Side-chain swaps in a minibinder against Thermosipho protein-glutamate methylesterase

The target is protein-glutamate methylesterase from Thermosipho.

Target sequence: MNKLIIVGSAGSPNNAIKILNTNVELKIPVILNIHFSKQFIPGFAEHIKKITKQKVTIVKGKTKLSPGIYIPDIGKSLKFLSENTVNSFIYNNAIALPSINTLFSSLIKYANSTFYIFVLSGLGNDGQETLKKLEENNVHFFIQKNPKIFYLTENYRKSLKNYLLADIDEMREILKKINKE

Starting binder sequence: QTLESMGKLVQEVIDAVKSNDPKIEELDKKVNDRYNELKKDPNLTDKEKERFKKYVEDYAEARQKAALSE

A model of the two together, with the target as the first chain:
Amino acid sequence: MNKLIIVGSAGSPNNAIKILNTNVELKIPVILNIHFSKQFIPGFAEHIKKITKQKVTIVKGKTKLSPGIYIPDIGKSLKFLSENTVNSFIYNNAIALPSINTLFSSLIKYANSTFYIFVLSGLGNDGQETLKKLEENNVHFFIQKNPKIFYLTENYRKSLKNYLLADIDEMREILKKINKE
Amino acid sequence: QTLESMGKLVQEVIDAVKSNDPKIEELDKKVNDRYNELKKDPNLTDKEKERFKKYVEDYAEARQKAALSE
């Protein structure tokens, strides 16, 4: 079963919604790990559910990944416990939550070619330190083409040897392809 | 000082979003530079870290609102 992880920060929430608005039923889990303000998450989760008609889960504890969209709970970050299980944790030292570095660091042990990562707009470089190891484990990377806020994407491009550039419409089509594989 | 300038820059972004100021891309760069400096600063107190986190959240919220209005 393929898995999609969408990461981003500033400027990315609406683009994530556009990617997820596929008009097909999800047959894979999608983790949506975007840096949000604390107050944004409940309204965003409800909005995605209404637009996409998909199952949306706010991850509050240990959760088995099945088809649907998964969003970290307020103030928490996710860790992989296995290829198909995550748990949520509070990390006091993270500047931006949910932490991409926490998620990706925990993924390294379970990473394989069934994992797909879409990298959207944002600041900084959260998760950059993990990219080489994920790439060595055959994780597929797609980086947003020409985002307005380009620092996260450019930092990821510096660290990855193999990635594809895709705009938002192309990312939606890639999701539809990996969804049926 | 770096933290204070981050707060000022974030307010400038908020104002630039409201006015559709084309210089917002220059502000984004300045915010990103300050973010990277503060992220690496080992001497931030707990109170300063909370202010930094708040500025990062305020920036994200402002730029999210700009994306929604496009």
């Amino acid at each position: 079963m393929n898995k999609l992880i969408i990461v981003g920060s500033a400027g990315s929430p609406n683009n994530a919604i556009k990617i997820l608005n596929t008009n097909v039923e999800l047959k894979i889990p999608v983790i949506l790990n975007i840096h949000f303000s604390k107050q944004f998450i409940p309204g965003f989760a409800e909005h995605i559910k209404k637009i996409t008609k998909q199952k949306v889960t706010i991850v509050k504890g240990k959760t088995k990944l099945s088809p649907g969209i998964y969003i970290p709970d307020i103030g928490k970050s996710l860790k992989f416990l296995s290829e198909n299980t995550v748990n949520s944790f509070i990390y006091n030292n993270a500047i931006a939550l949910p932490s991409i570095n926490t998620l990706f660091s925990s993924l390294i042990k379970y990473a394989n070619s069934t994992f797909y990562i879409f990298v959207l707009s944002g600041l900084g470089n959260d998760g950059q330190e993990t990219l080489k190891k994920l790439e060595e484990n055959n994780v597929h990377f797609f980086i947003q083409k020409n985002p307005k806020i380009f620092y996260l994407t450019e930092n990821y491009r510096k660290s990855l040897k193999n990635y594809l550039l895709a705009d938002i419409d192309e990312m939606r089509e890639i999701l539809k392809k990996i969804n049926k594989e | 000082q770096t933290l204070e300038s981050m707060g000022k820059l974030v307010q400038e972004v908020i104002d630039a979003v409201k006015s559709n100021d084309p210089k917002i891309e220059e502000l984004d760069k300045k915010v990103n530079d300050r973010y990277n400096e503060l992220k690496k600063d080992p001497n931030l107190t707990d109170k300063e870290k909370e202010r930094f986190k708040k500025y990062v959240e305020d920036y994200a919220e402002a730029r999210q609102k700009a994306a929604l209005s496009e």

All structures and outcomes here are computed predictions, with no experimental check behind them.

1. Glutamate in place of the binder's Arg63, on helix 3, is predicted to diminish binding. Glutamate keeps arginine's packing against target Ile149, reaches Ala10 and forms a salt bridge with Lys148. However, binder Lys53 loses its hold on target Asn92, Ala94 and Ile95, which may outweigh the new charge pair. The starting design remains the baseline.

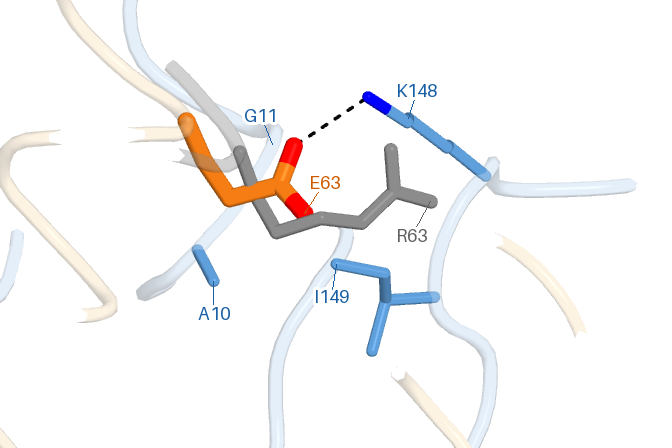
Glutamate (orange) in place of Arg63 (gray), with target Ala10, Gly11, Lys148 and Ile149 in blue. Here and below, any dashes link polar atoms that lie close in one sampled model; some don't hold up in repeat predictions, and the text doesn't count them.

2. Glutamate in place of Lys47, on binder helix 3, is predicted to be tolerated, with no real change. Neither residue makes steady contact with the target, which probably explains why reversing the charge matters so little. The swap is not kept.

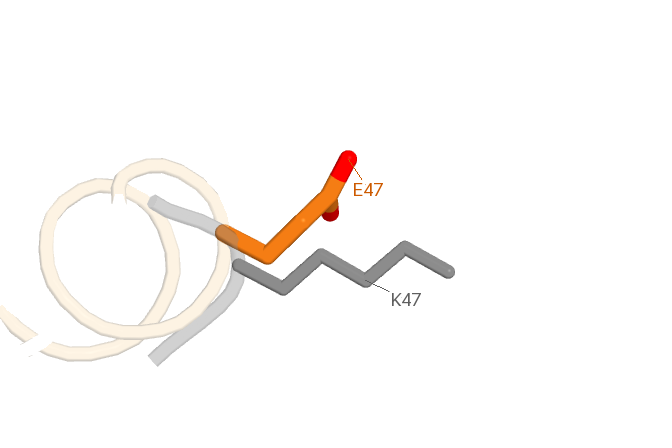
Glutamate in place of Lys47, with no target residue near enough to show.

3. Leucine in place of Val31, on binder helix 2, leaves predicted binding about the same. Both side chains only graze target Leu123, so the extra carbon seems to add little useful hydrophobic contact. Valine stays.

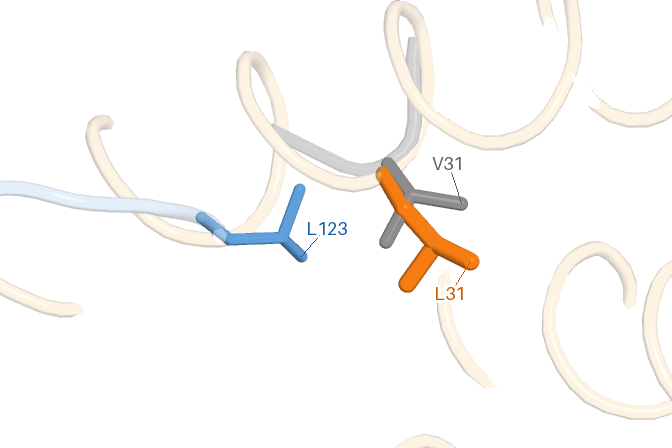
Leucine in place of Val31, beside target Leu123.

4. Histidine in place of Ala67, late in binder helix 3, is predicted to be tolerated without benefit. Alanine lightly brushes target Gly11 and Asn14, while the larger histidine finds no consistent partner. The baseline is unchanged.

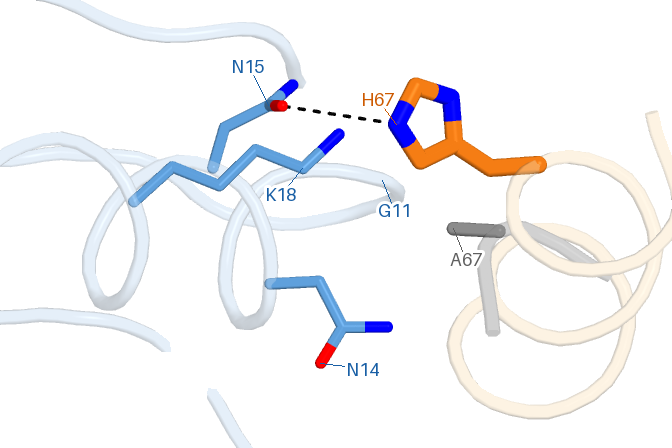
Histidine in place of Ala67, with target Gly11, Asn14, Asn15 and Lys18.

5. Isoleucine in place of Lys29, on binder helix 2, is predicted to be severely damaging. Lysine lies against target Tyr151 and hydrogen-bonds to it through its own backbone. The variant cannot be placed reliably on the target, so it is only an inference that a long, flexible chain fits this ring better than a branched one.

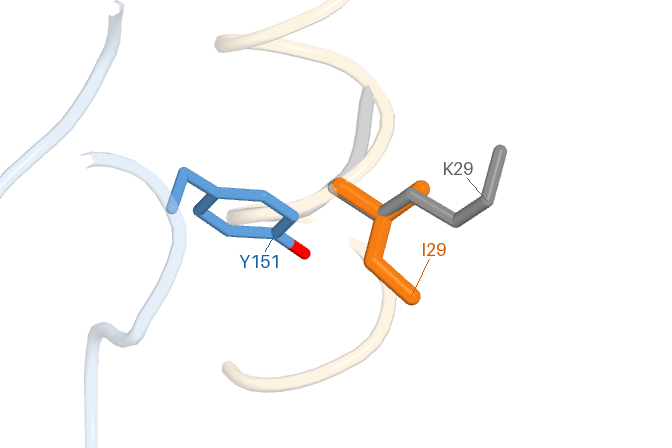
Isoleucine in place of Lys29, overlaid on the earlier pose beside target Tyr151.

6. With isoleucine in place of Tyr59, on helix 3, the binder is predicted to bind more weakly. Tyrosine packs against target Ala10 and Leu123, whereas isoleucine hardly reaches Leu123. The aromatic ring apparently spans two target loops in a way the shorter side chain cannot.

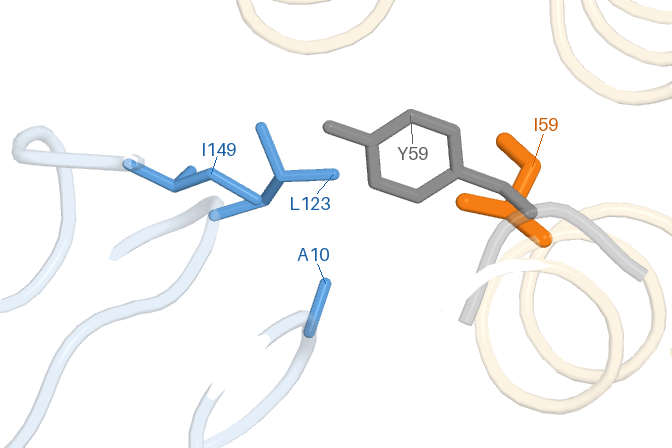
Isoleucine in place of Tyr59, with target Ala10, Leu123 and Ile149.

7. Aspartate in place of the binder's Arg63 is predicted to diminish binding sharply. Arginine rests against target Ile149, but the variant has no dependable pose from which to read contacts. Both acids fare worse than arginine, and aspartate may suffer more because it has less aliphatic chain to offer that isoleucine.

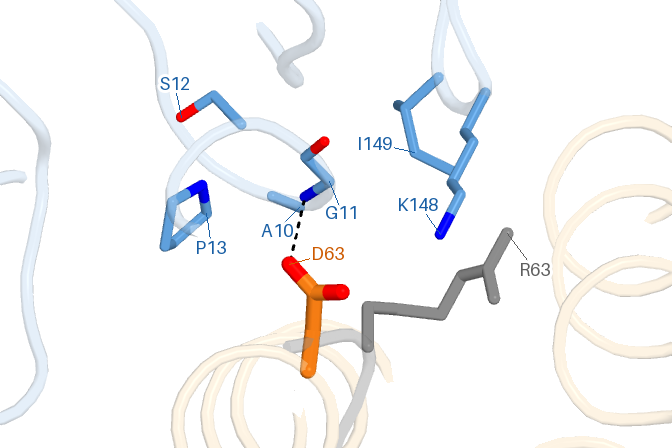
Aspartate in place of Arg63, with target residues including Ala10, Pro13, Lys148 and Ile149.

8. Asparagine in place of Gln64, on binder helix 3, is predicted to boost binding greatly. Glutamine packs against target Pro13 and Phe40. Asparagine keeps the Pro13 contact and hydrogen-bonds to the target backbone at Gly11 and His35. Being one methylene shorter seems to put the amide at the right distance for both loops. Binder Tyr35 also gains packing against target Ile95. This design becomes the baseline.

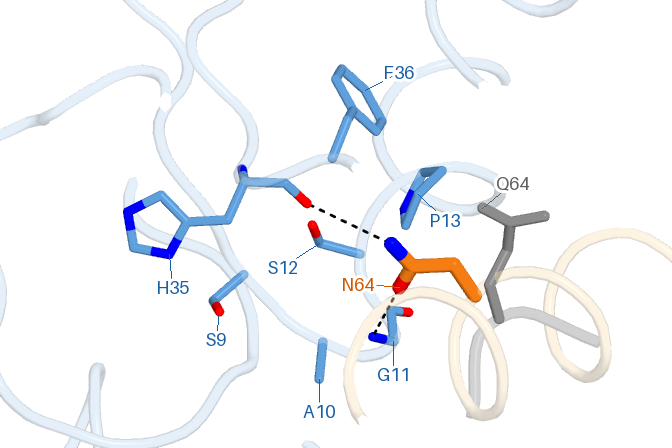
Asparagine in place of Gln64, with target Ser9 through Pro13, His35 and Phe36.

9. Aspartate in place of Asn32, on binder helix 2, is predicted to be advantageous. Both residues pack against target Leu123 and Tyr151 and hydrogen-bond to the Gly124 backbone, so the local contacts alone do not explain the gain. A carboxylate may accept that bond more strongly, and new packing of binder Tyr35 against target Leu123 could contribute. Asp32 joins Asn64 in the baseline.

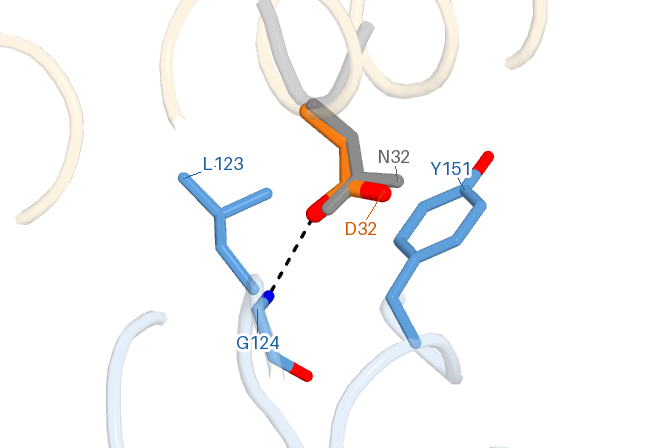
Aspartate in place of Asn32, with target Leu123, Gly124 and Tyr151.

10. Phenylalanine in place of the binder's Lys29 is predicted to be highly damaging. Two aromatic rings might be expected to stack, but phenylalanine only skims target Tyr151, losing lysine's packing and backbone hydrogen bond. Together with round 5, this suggests that hydrophobicity cannot substitute for lysine's fit.

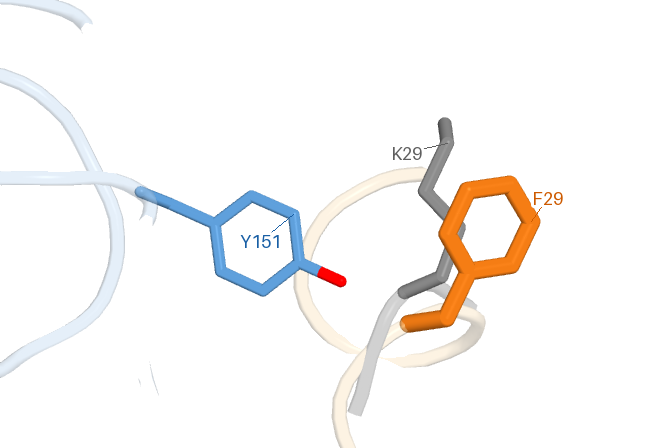
Phenylalanine in place of Lys29, next to target Tyr151.

11. With methionine in place of Lys53, on helix 3, the binder is predicted to bind more weakly. In the current baseline, lysine only brushes target Ala94 and Ile95. Methionine instead settles against target His35 and Ser37, and the pose shifts. Binder Asn64 loses its contacts with target Gly11 and Pro13, and binder Tyr59 leaves target Ala10, probably a poor trade.

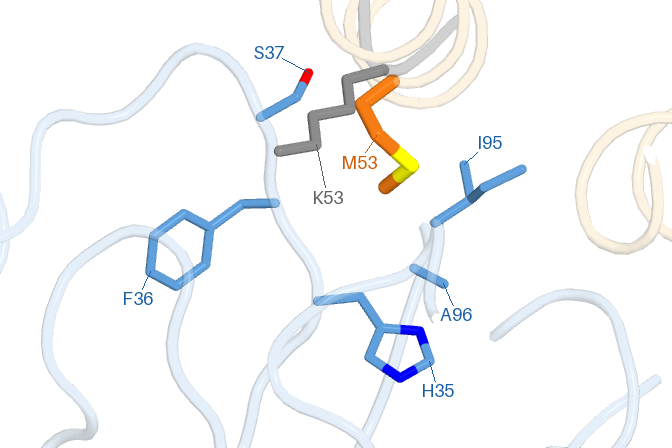
Methionine in place of Lys53 near target His35, Ser37 and Ile95, with the old binder overlaid on the new pose.

12. Glutamate in place of the binder's Lys53 is predicted to diminish binding. It exchanges light contact with target Ala94 and Ile95 for light contact with Ser37, and the binder moves. Hydrogen bonds from binder Lys39 to target Asn125 and from binder Asn64 to target Gly11 disappear, as does binder Tyr59's packing against target Ala10. The cost again seems to arise away from the swap.

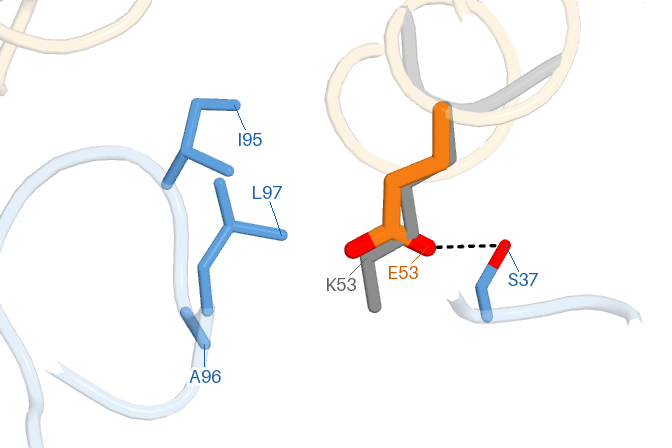
Glutamate in place of Lys53 near target Ser37 and Ile95, with the old binder overlaid on the new pose.

13. Arginine in place of Lys49, on binder helix 3, is predicted to be strongly damaging. Lysine scarcely meets target Asn93, while arginine hydrogen-bonds to that residue's backbone and packs against Ile95. Binder Tyr35 does lose its contact with target Leu123, but the contacts do not account for so large a drop.

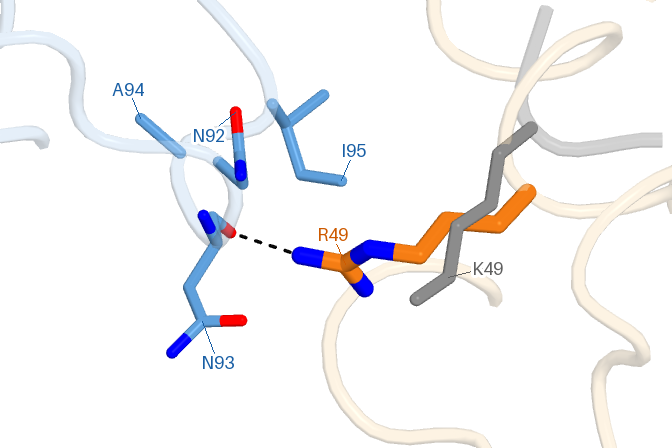
Arginine in place of Lys49, along target Asn92 through Ile95.

14. With serine in place of Asp28, on helix 2, the binder is predicted to bind far more weakly. Aspartate makes only glancing contact with target Leu123, Lys148, Ile149 and Tyr151, yet the variant has no trustworthy placement. The negative charge near that lysine may matter more than such light contact suggests.

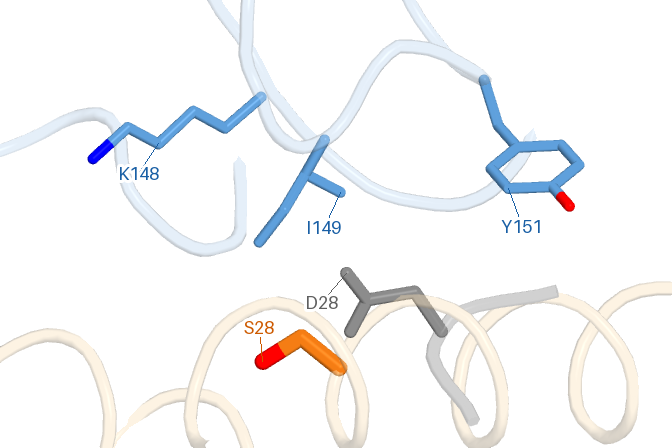
Serine in place of Asp28, with target Lys148, Ile149 and Tyr151.

15. Glutamine in place of Glu70, the binder's C-terminal residue, is predicted to diminish binding greatly. Glutamate lies against target Lys148 and forms a salt bridge with it, while glutamine makes no lasting target contact. Since the two are nearly the same size, the missing charge is the likely cause.

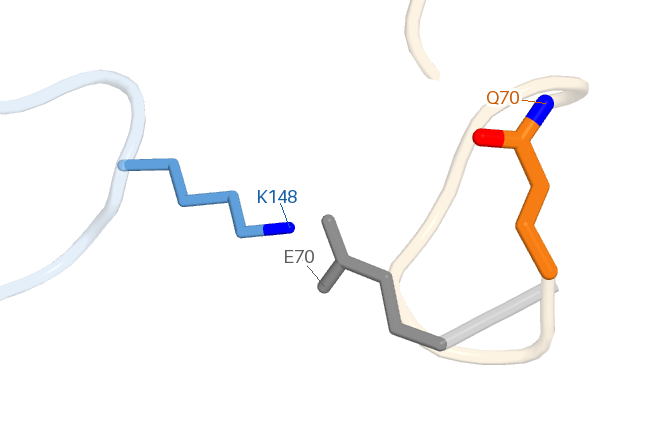
Glutamine in place of Glu70, with target Lys148.

16. Valine in place of the binder's Lys53 is predicted to be damaging. Valine packs against target Ser37 rather than grazing Ala94 and Ile95. As in rounds 11 and 12, binder Tyr59 loses target Ala10 and binder Asn64 loses its bond to target Gly11. Three different chemistries share these losses, suggesting that lysine helps keep helix 3 aligned.

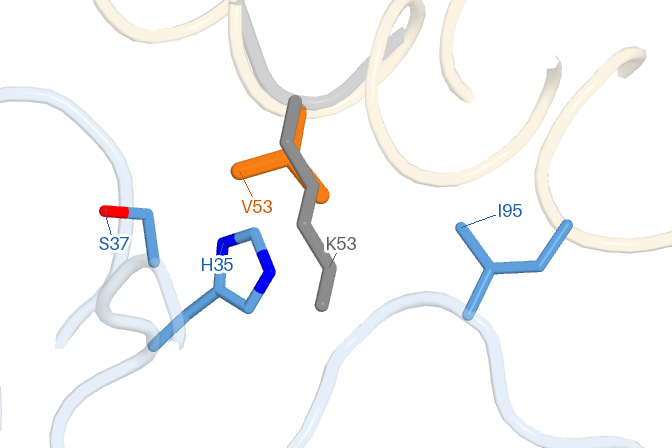
Valine in place of Lys53 near target His35, Ser37 and Ile95, with the old binder overlaid on the new pose.

17. With tryptophan in place of Arg63, the binder is predicted to bind much more weakly. The ring retains packing against target Ile149 and adds Ala10, so the contacts offer no clear explanation. Arginine outperforms this aromatic and both acids, perhaps through its combination of reach, flexibility and positive charge.

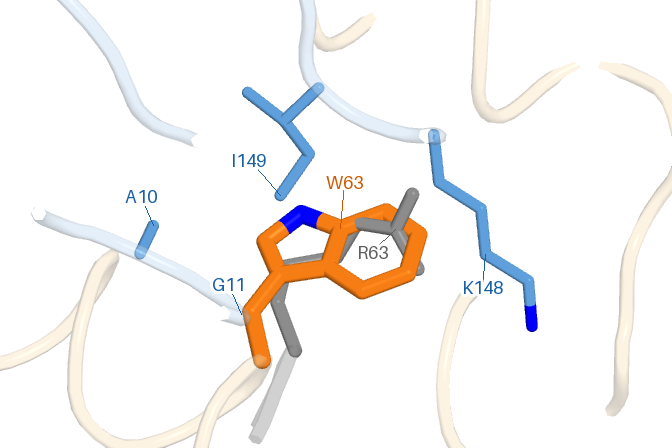
Tryptophan in place of Arg63, with target Ala10, Gly11, Lys148 and Ile149.

18. Aspartate in place of the binder's Ala67 is predicted to boost binding. Where alanine only brushes target Gly11 and Asn14, aspartate packs against Gly11 and Pro13, hydrogen-bonds to the Asn14 backbone and forms a salt bridge with Lys148. A short acid plausibly suits this spot at the start of a target helix, where backbone NH groups tend to be free, in a way the histidine of round 4 does not. The swap is kept.

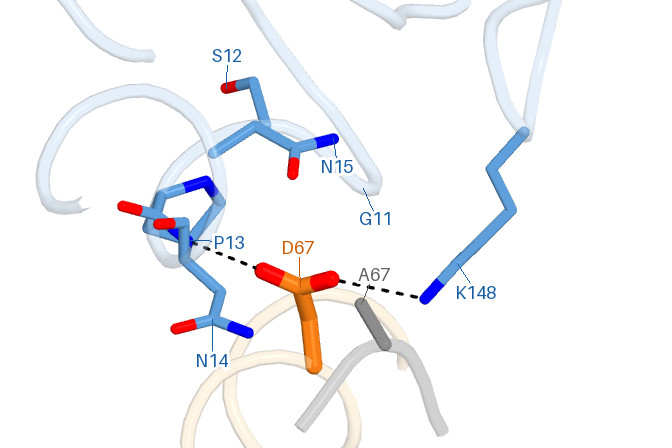
Aspartate in place of Ala67, with target Gly11 through Asn15 and Lys148.

The best design overall carries Asp32, Asn64 and Asp67. It is predicted to bind far more tightly than the starting binder, and its interface is modelled with confidence.

Final binder sequence: QTLESMGKLVQEVIDAVKSNDPKIEELDKKVDDRYNELKKDPNLTDKEKERFKKYVEDYAEARNKADLSE

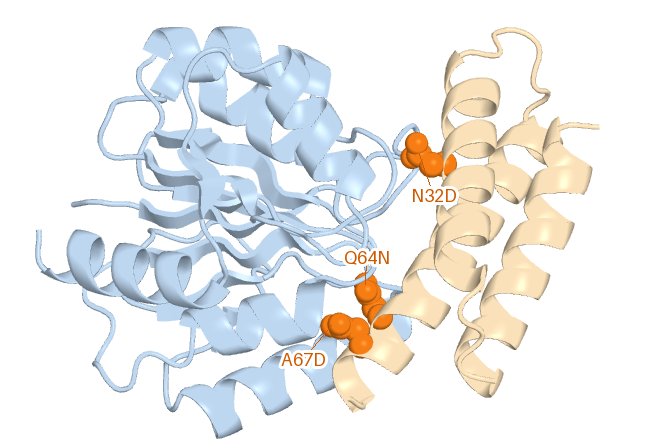
The final complex, with the target pale blue, the binder pale orange and the changed side chains as orange spheres.

The predictions favor short polar side chains that reach the target's backbone. On the binder, that means asparagine at 64, bonding to target Ser9, Gly11 and His35, and aspartates at 32 and 67, bonding to target Gly124 and Asn14 respectively. They also favor acids around target Lys148, with salt bridges from binder positions 67 and 70 and possibly a looser attraction from 28. That preference stops at binder position 63, where arginine against target Ile149 does best of the residues tried.

For packing, the predictions favor binder Tyr59 across target Ala10 and Leu123, and binder Lys29 along target Tyr151. In the final model, binder Tyr35, Phe52 and Val56 also gather around target Ile95, and binder Leu68 meets target Phe36, Phe40 and Phe44, though no swap tests those positions.

On the binder, the predictions argue against isoleucine or phenylalanine at 29, isoleucine at 59, acids or tryptophan at 63, arginine at 49, and neutralizing 28 or 70. Lysine is preferred at 53, where each replacement tried costs Tyr59 and Asn64 some of their contacts. A new contact seems to be worth little against this target if it pulls those two residues out of place.